# Designing an antibody Fv against a Burkholderiaceae DUF1376 protein

How can one binder suit a surface that is both oily and charged? This largely helical site on a DUF1376 domain-containing protein from Burkholderiaceae sets phenylalanines and leucines among acidic and basic side chains, so a residue that complements one neighbor may repel another.

Target sequence: MTLTQTTFPLYVRCALETFSAHGERTKARLCELLDFFFKSTGQLQTDERSSLETMAVAYAKQRWQLGAVEGF

Starting Fv: VH: EVQLVQSGAEVKKPGASVKVSCKASGYTYPSDVFHWVRQAPGQGLEWIGYIVLGYGYTTYARKFQGRVTMTADTSTSTVYMELSSLRSEDTAVYYCARPDPSSREFRDYWGQGTLVTVSS VL: DVQVTQSPSSLSASVGDRVTITCRSSQSLLDSRGKNDLSWYLHKPGKAPQLLIYEASKRASGVPDRFSGSGSGTDFTLTISSLQPEDFATYYCQQYAYSPRTFGQGTKVEIK

A model of the two together, with the target as the first chain:
Amino acid sequence: MTLTQTTFPLYVRCALETFSAHGERTKARLCELLDFFFKSTGQLQTDERSSLETMAVAYAKQRWQLGAVEGF
Amino acid sequence: EVQLVQSGAEVKKPGASVKVSCKASGYTYPSDVFHWVRQAPGQGLEWIGYIVLGYGYTTYARKFQGRVTMTADTSTSTVYMELSSLRSEDTAVYYCARPDPSSREFRDYWGQGTLVTVSS
Amino acid sequence: DVQVTQSPSSLSASVGDRVTITCRSSQSLLDSRGKNDLSWYLHKPGKAPQLLIYEASKRASGVPDRFSGSGSGTDFTLTISSLQPEDFATYYCQQYAYSPRTFGQGTKVEIK
Repeated sequence: MTLTQTTFPLYVRCALETFSAHGERTKARLCELLDFFFKSTGQLQTDERSSLETMAVAYAKQRWQLGAVEGF
Repeated sequence: EVQLVQSGAEVKKPGASVKVSCKASGYTYPSDVFHWVRQAPGQGLEWIGYIVLGYGYTTYARKFQGRVTMTADTSTSTVYMELSSLRSEDTAVYYCARPDPSSREFRDYWGQGTLVTVSS
Repeated sequence: DVQVTQSPSSLSASVGDRVTITCRSSQSLLDSRGKNDLSWYLHKPGKAPQLLIYEASKRASGVPDRFSGSGSGTDFTLTISSLQPEDFATYYCQQYAYSPRTFGQGTKVEIK
């Protein structure tokens, strides 16, 4: 599945950009970045958060070919 | 290592505006978030708002809505906070801060502070 | 706005003392992912604030083990297990669960 980064809300785009630029390419790390940017942008509780973050993980897995990385 | 360097102290009259700069010396990314926080003499810390460097997205505390404008220049990795219609109670040290989620343990970077004095 | 209130407003202590500071929030800071969105800062005159604790209990990078945070929901505690000379400062809690982010009024820790 290919998703464009432009369909994601700002906090997800920020998390994916930071993930791309720095550090370990692990699912745990991406989830930490998603949480960080969710809170940093002042966006509070949303019913869509879980779905958006599941799609972000799927996007990152495909975009950077992380299928062999544990947890992805 | 990232350092945040702020512009120098300012003295202003009531009703004027002030624009404080905050320049990052290391790598910056469009997703970098810069917060502004102030401390008036004898008072605690007060959050003003933030700007996302490359996206230009801003959020301001309601208290400052209508008087504060935050902008960014991505080519120089510099963010600005402008506060208008200054009053004596706006006298404070103004700090910029950049949370850094890139390390495993969380850290943030702070500017050295900019004293803004509003004297009648 | 969500208010966070610290106690005490000031205290006097000696090097080596155990110090505790409390922070109470007007609303629960427990978010939908089970994290408590509260941080603790240290601030000295003429210096920038320094992050000590985030998510109520996690030490920020480079923060010594003598600093610990605990609590959940509305009631939180910062503990300094053995006060050092460099720890005389003002301490602030900050909630970041709700916009605007808000700081406590501060707790000044002074040398006895």

All structures and binding effects described here are computed, not measured. Binder residues are labelled heavy or light, and numbering is sequential along each chain. Each candidate modifies the working design, the best one so far.

## 1. Light 33 and 99

What happens on changing light Arg33 to Tyr and light Ser99 to Asn?

Result: Predicted affinity increases, and both changes are kept. Tyrosine still lies against target Arg49 and replaces a salt bridge to target Glu53 with a hydrogen bond, removing a close pairing of positive charges. Light Asn99 only grazes the target. Neither change can be credited alone.

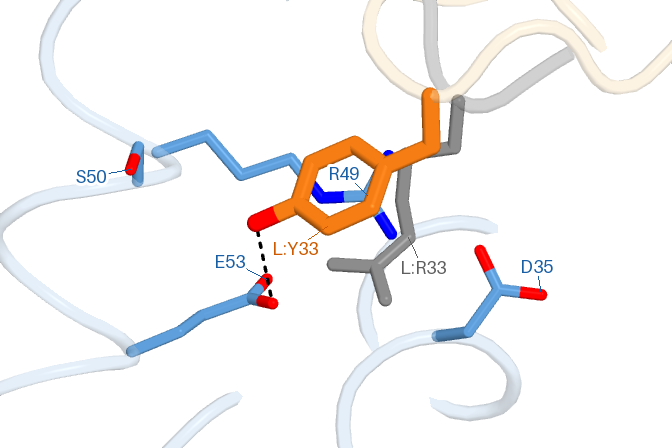
Light Arg33 to Tyr near target Arg49 and Glu53, with the old side chain gray, the new one orange and target residues blue. Here and below, any dashes link polar atoms that lie close in one sampled model; only those that persist from model to model count as bonds in the text.

## 2. Heavy 101 and light 35

What follows from heavy Pro101 to Thr with light Lys35 to His?

Result: The pair is computed to be strongly unfavorable and is dropped. The proline rests on target Phe36 and Phe37, and the lysine pairs with target Asp35. Either loss could matter, but the candidate has no reliable placement to inspect.

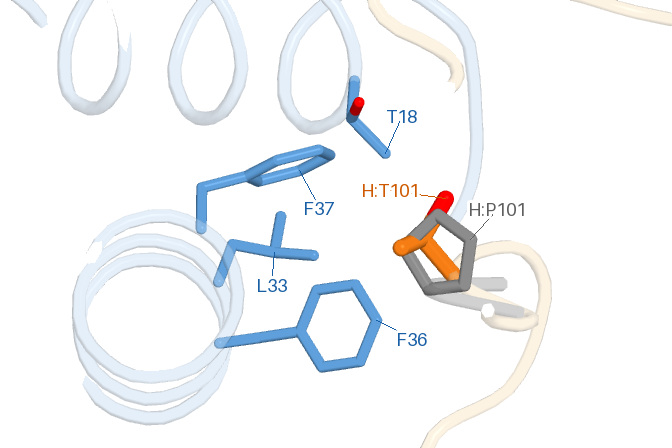
Heavy Pro101 to Thr near target Leu33, Phe36 and Phe37.

## 3. Light 97

Does changing light Ala97 to Lys matter?

Result: It is predicted to be neutral, so alanine stays. Alanine just brushes target Gln45, and the longer lysine finds no lasting partner.

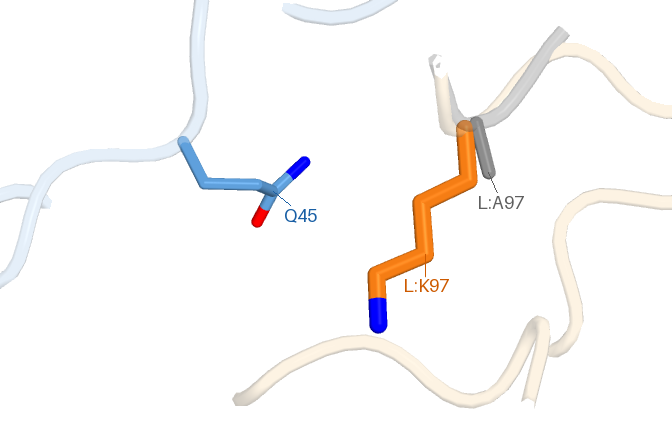
Light Ala97 to Lys beside target Gln45.

## 4. Light 98

How does light Tyr98 to Phe fare?

Result: Predicted affinity is about the same, and tyrosine remains. It scarcely reaches target Gln45, while phenylalanine makes no consistent contact, suggesting that the hydroxyl contributes little here.

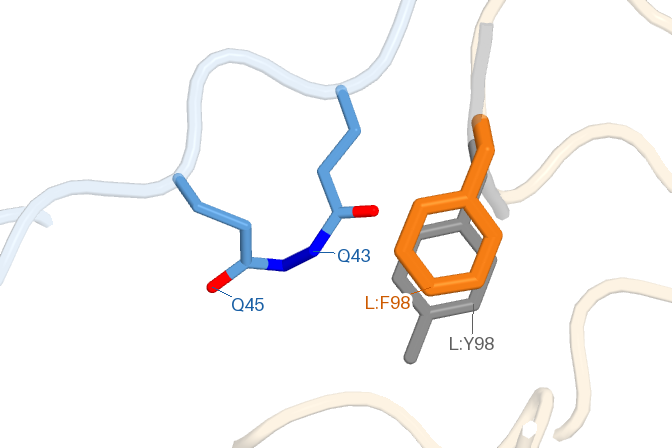
Light Tyr98 to Phe near target Gln43 and Gln45.

## 5. Heavy 59 and light 101

What about heavy Thr59 to Ser with light Arg101 to Ile?

Result: This candidate is a poorer predicted binder and is set aside. Arginine hydrogen-bonds to the backbone of target Lys39 and Ser40, which isoleucine's side chain cannot do. That loss is a plausible cause, since neither residue at heavy 59 steadily touches the target.

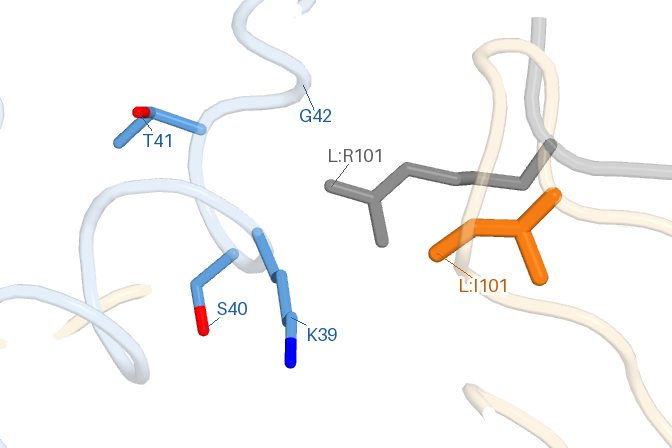
Light Arg101 to Ile near target Lys39 and Ser40.

## 6. Light 31 and 32

What comes of light Asp31 to Trp and light Ser32 to Gln?

Result: The pair is predicted to be neutral and is not adopted. Salt bridges to target Lys39 and Arg49 give way to tryptophan packing against target Arg49 and Ser50, while glutamine hydrogen-bonds to that serine. The binder shifts, gaining heavy-chain contacts with target Ser40 and Thr41 that may offset the losses.

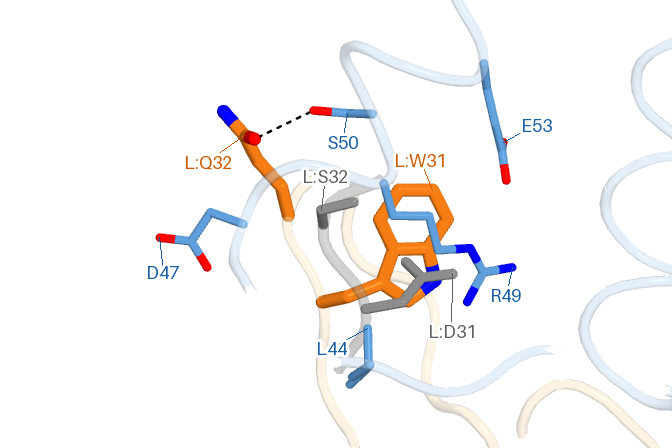
Light Asp31 to Trp and light Ser32 to Gln near target Arg49 and Ser50, with the old binder overlaid on the new pose.

## 7. Light 101

What does light Arg101 to Ser do alone?

Result: By the model, the candidate is far less likely to bind, and arginine is retained. No dependable bound structure emerges. Serine is probably too short to reach the backbone of target Lys39 and Ser40. Together with the isoleucine candidate, this points to a need for a long hydrogen-bond donor.

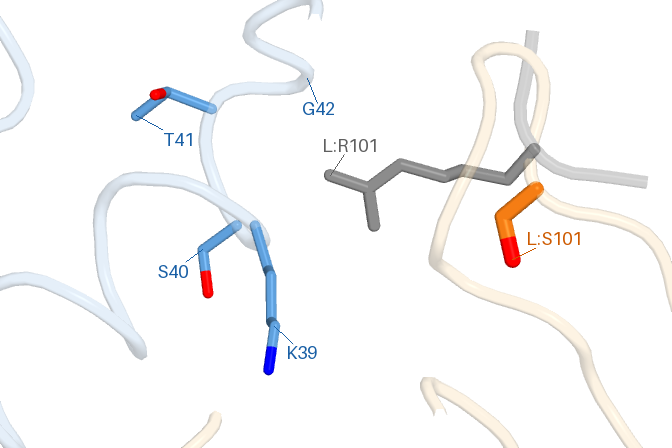
Light Arg101 to Ser beside target Lys39 and Ser40.

## 8. Heavy 106 and light 33

How does the design respond to heavy Phe106 to Leu and light Tyr33 to Arg?

Result: Predicted affinity hardly moves, and the working design stands. Leucine preserves the nonpolar contact with target Phe36. Arginine regains its salt bridge to target Glu53, along with its proximity to positive target Arg49. This reversal cautions against crediting tyrosine alone for candidate 1.

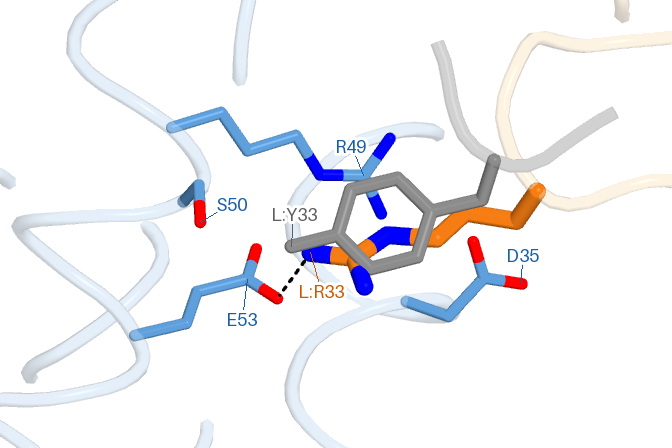
Light Tyr33 to Arg near target Arg49 and Glu53.

## 9. Heavy 50 and 102

What is the effect of heavy Tyr50 to Asp with heavy Ser102 to Ala?

Result: The computed effect is neutral, and neither is kept. Aspartate loses tyrosine's hydrogen bond to the target Thr41 backbone. Alanine maintains contact with target His22 and adds a bond from its own backbone to target Arg29, possibly compensating.

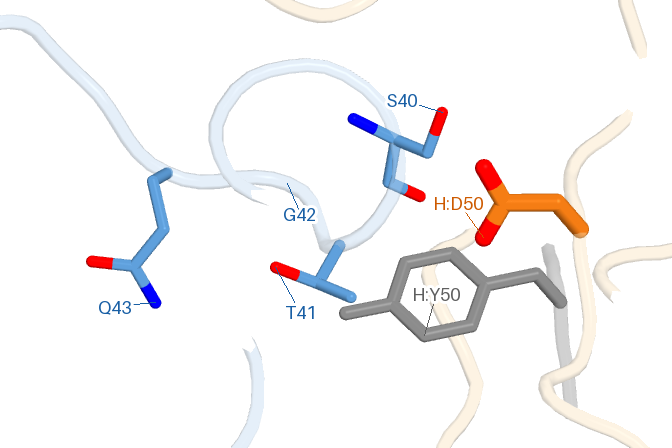
Heavy Tyr50 to Asp near target Ser40 and Thr41.

## 10. Heavy 101 and light 99

Where do heavy Pro101 to Leu and light Asn99 to Arg lead?

Result: Predicted affinity decreases, so both are discarded. Leucine keeps proline's contacts and adds target Thr18, while arginine bonds to the target Gly42 backbone. These gains do not explain the decline, though light Arg101 does lose its bond to target Lys39.

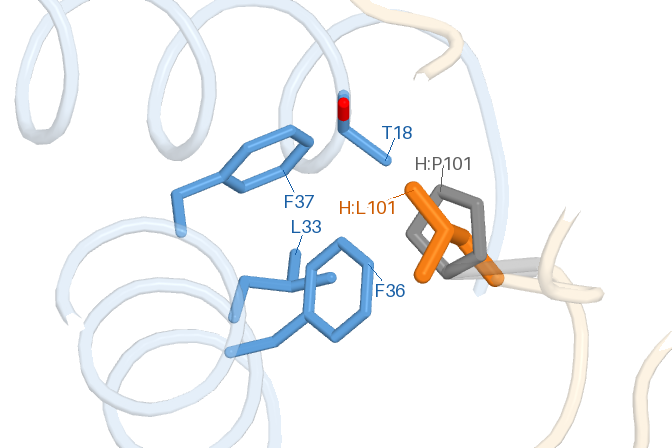
Heavy Pro101 to Leu near target Thr18, Phe36 and Phe37.

## 11. Heavy 55 and light 99

What if the changes are heavy Tyr55 to Ser and light Asn99 to Ala?

Result: The combination is predicted to be deleterious and is rejected. Tyrosine covers target Leu10, Arg13 and Cys14 and hydrogen-bonds to target Glu17. The small serine holds none of these. Light 99 remains marginal, making the missing tyrosine the likelier cause.

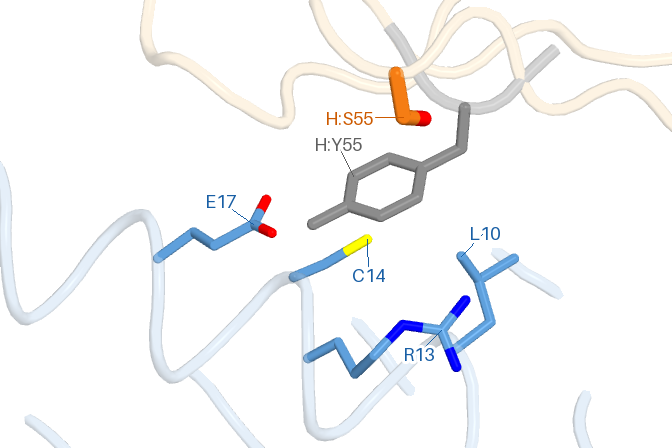
Heavy Tyr55 to Ser near target Leu10, Arg13, Cys14 and Glu17.

## 12. Heavy 31

How does heavy Ser31 to His compare?

Result: It is computed to be favorable and joins the working design. Histidine stays against target Cys14 and Phe37 but hydrogen-bonds to target Glu17 instead of Thr18. A ring that can both pack and donate to a carboxylate may suit this mixed patch, although nearby contacts also rearrange.

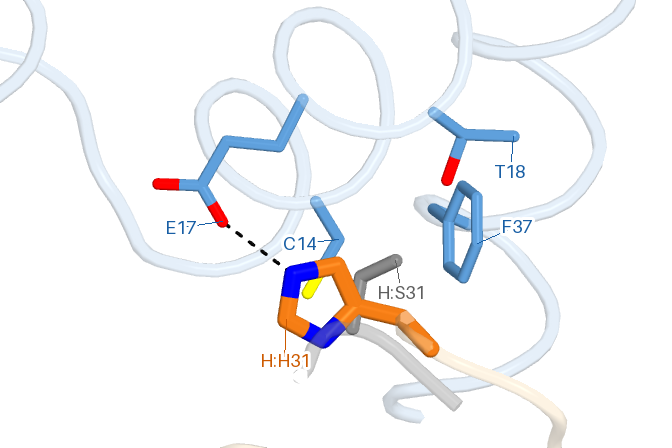
Heavy Ser31 to His among target Cys14, Glu17, Thr18 and Phe37.

## 13. Heavy 59 and light 99

What do heavy Thr59 to Pro and light Asn99 to Leu bring?

Result: They give a poorer predicted binder and are left behind. Leucine settles against target Gly42, but heavy Tyr50 loses a bond to target Ser40 and heavy Tyr57 leaves target Thr41. Proline, itself without a stable contact, may distort their loop, CDR-H2.

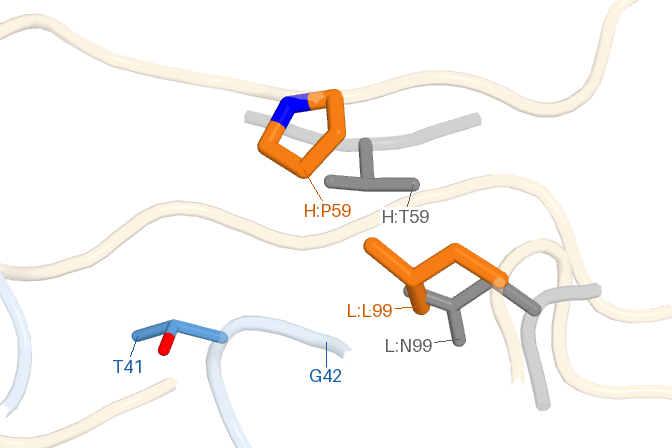
Light Asn99 to Leu and heavy Thr59 to Pro near target Thr41 and Gly42.

## 14. Heavy 50 and 102

What happens with heavy Tyr50 to Gln and heavy Ser102 to Gly?

Result: The pair is predicted to be beneficial and is carried forward. Tyrosine bonds to the backbone of target Ser40, Thr41 and Gly42, whereas glutamine holds only Ser40. Glycine, like serine, merely skims target Arg29. The contacts do not account for the gain.

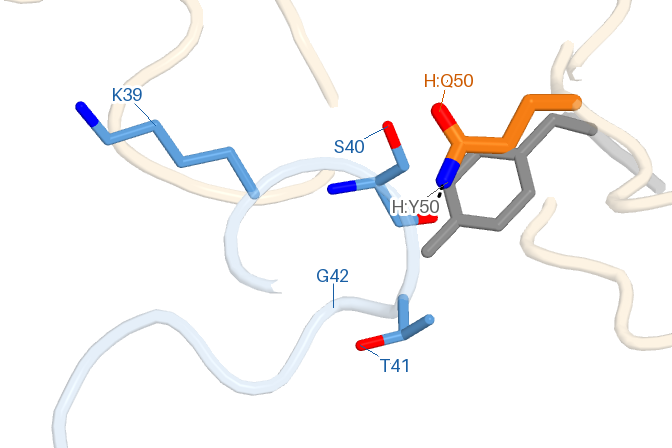
Heavy Tyr50 to Gln near target Ser40, Thr41 and Gly42.

## 15. Heavy 102 and light 33

Do heavy Gly102 to Phe and light Tyr33 to Asn make a difference?

Result: The candidate is about as likely to bind, by the model, and is not taken up. Phenylalanine adds packing with target His22, Arg29 and Leu33. Asparagine gives up target Arg49 and Glu53 for a hydrogen bond to target Asp35. Gains and losses may cancel.

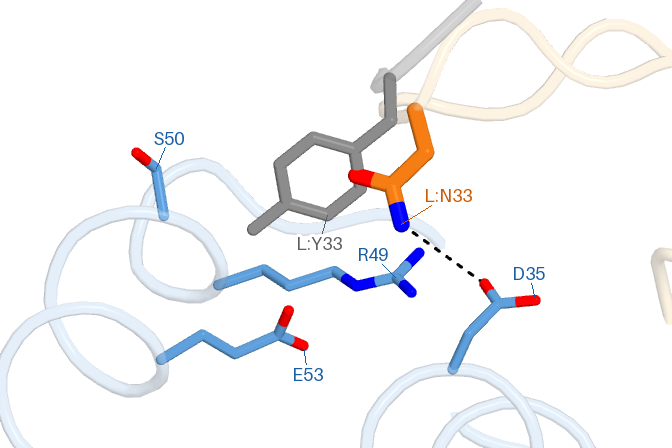
Light Tyr33 to Asn near target Asp35, Arg49 and Glu53.

## 16. Heavy 106 and light 33

How do heavy Phe106 to Asp and light Tyr33 to His perform?

Result: They are computed to be unfavorable, leaving the working design in place. Histidine hydrogen-bonds to target Arg49 and Glu53, but light Asp31 loses its salt bridge to that arginine. Aspartate puts a charge where a ring had grazed target Phe36. Either could be costly.

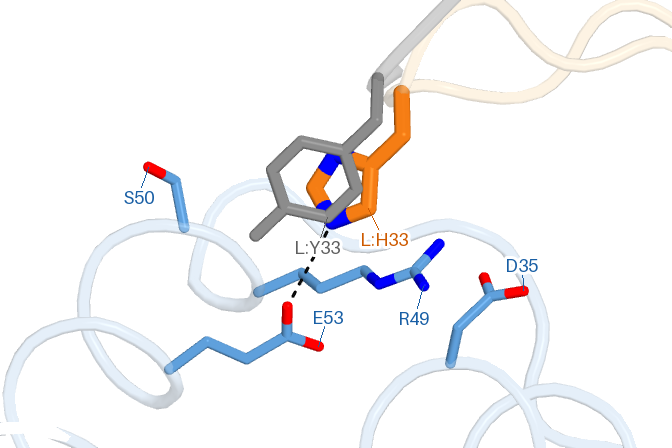
Light Tyr33 to His near target Arg49 and Glu53.

## 17. Heavy 29 and light 37

What follows from heavy Tyr29 to Asp and light Asp37 to Glu?

Result: Predicted affinity decreases sharply, and neither is adopted. In the working design, tyrosine lies against target Thr18 and His22, and light Asp37 pairs with target Lys39. Removing the ring or lengthening the acid could be responsible, but the candidate cannot be placed with confidence.

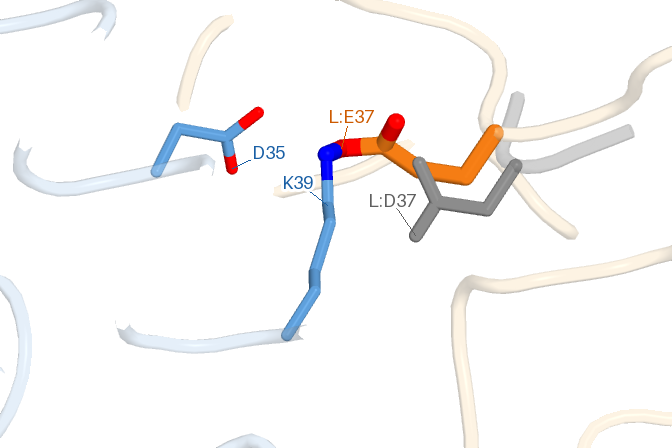
Light Asp37 to Glu near target Asp35 and Lys39.

## Which design is best overall?

Candidate 14 is a far better predicted binder than the start, with moderate confidence in its modelled interface. It carries light Arg33 to Tyr, light Ser99 to Asn, heavy Ser31 to His, heavy Tyr50 to Gln and heavy Ser102 to Gly.

Final Fv: VH: EVQLVQSGAEVKKPGASVKVSCKASGYTYPHDVFHWVRQAPGQGLEWIGQIVLGYGYTTYARKFQGRVTMTADTSTSTVYMELSSLRSEDTAVYYCARPDPGSREFRDYWGQGTLVTVSS VL: DVQVTQSPSSLSASVGDRVTITCRSSQSLLDSYGKNDLSWYLHKPGKAPQLLIYEASKRASGVPDRFSGSGSGTDFTLTISSLQPEDFATYYCQQYAYNPRTFGQGTKVEIK

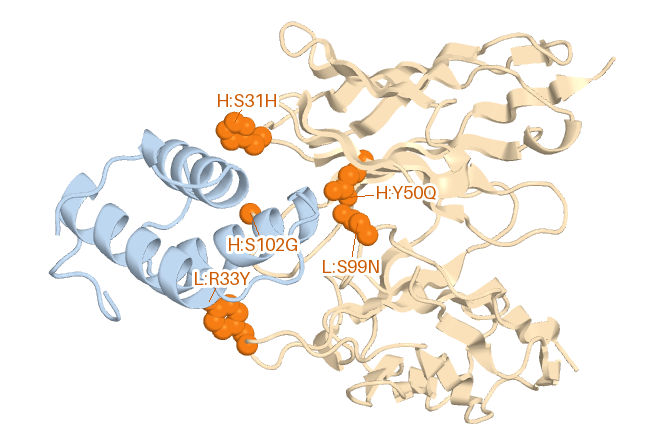
The final complex, with the target pale blue, the binder pale orange and side chains that differ from the start as orange spheres.

## What does this target want from a binder?

The predictions most directly favor arginine at light 101, reaching the target backbone at Lys39, and histidine at heavy 31, combining packing with a bond to target Glu17.

Paired changes give less certain support to tyrosines at heavy 29 and 55, proline at heavy 101 against target Phe36, and light Lys35 and Asp37 opposite target Asp35 and Lys39. Heavy Gln50 and Gly102 are favored together, as are light Tyr33 and Asn99. Light 31 to 33, light 97 and 98, and heavy 102 appear more tolerant.

The predictions argue against short or nonpolar replacements for light Arg101 and, more tentatively, against acids at heavy 29 or 106 and proline at heavy 59. Extra contacts alone do not ensure higher predicted affinity.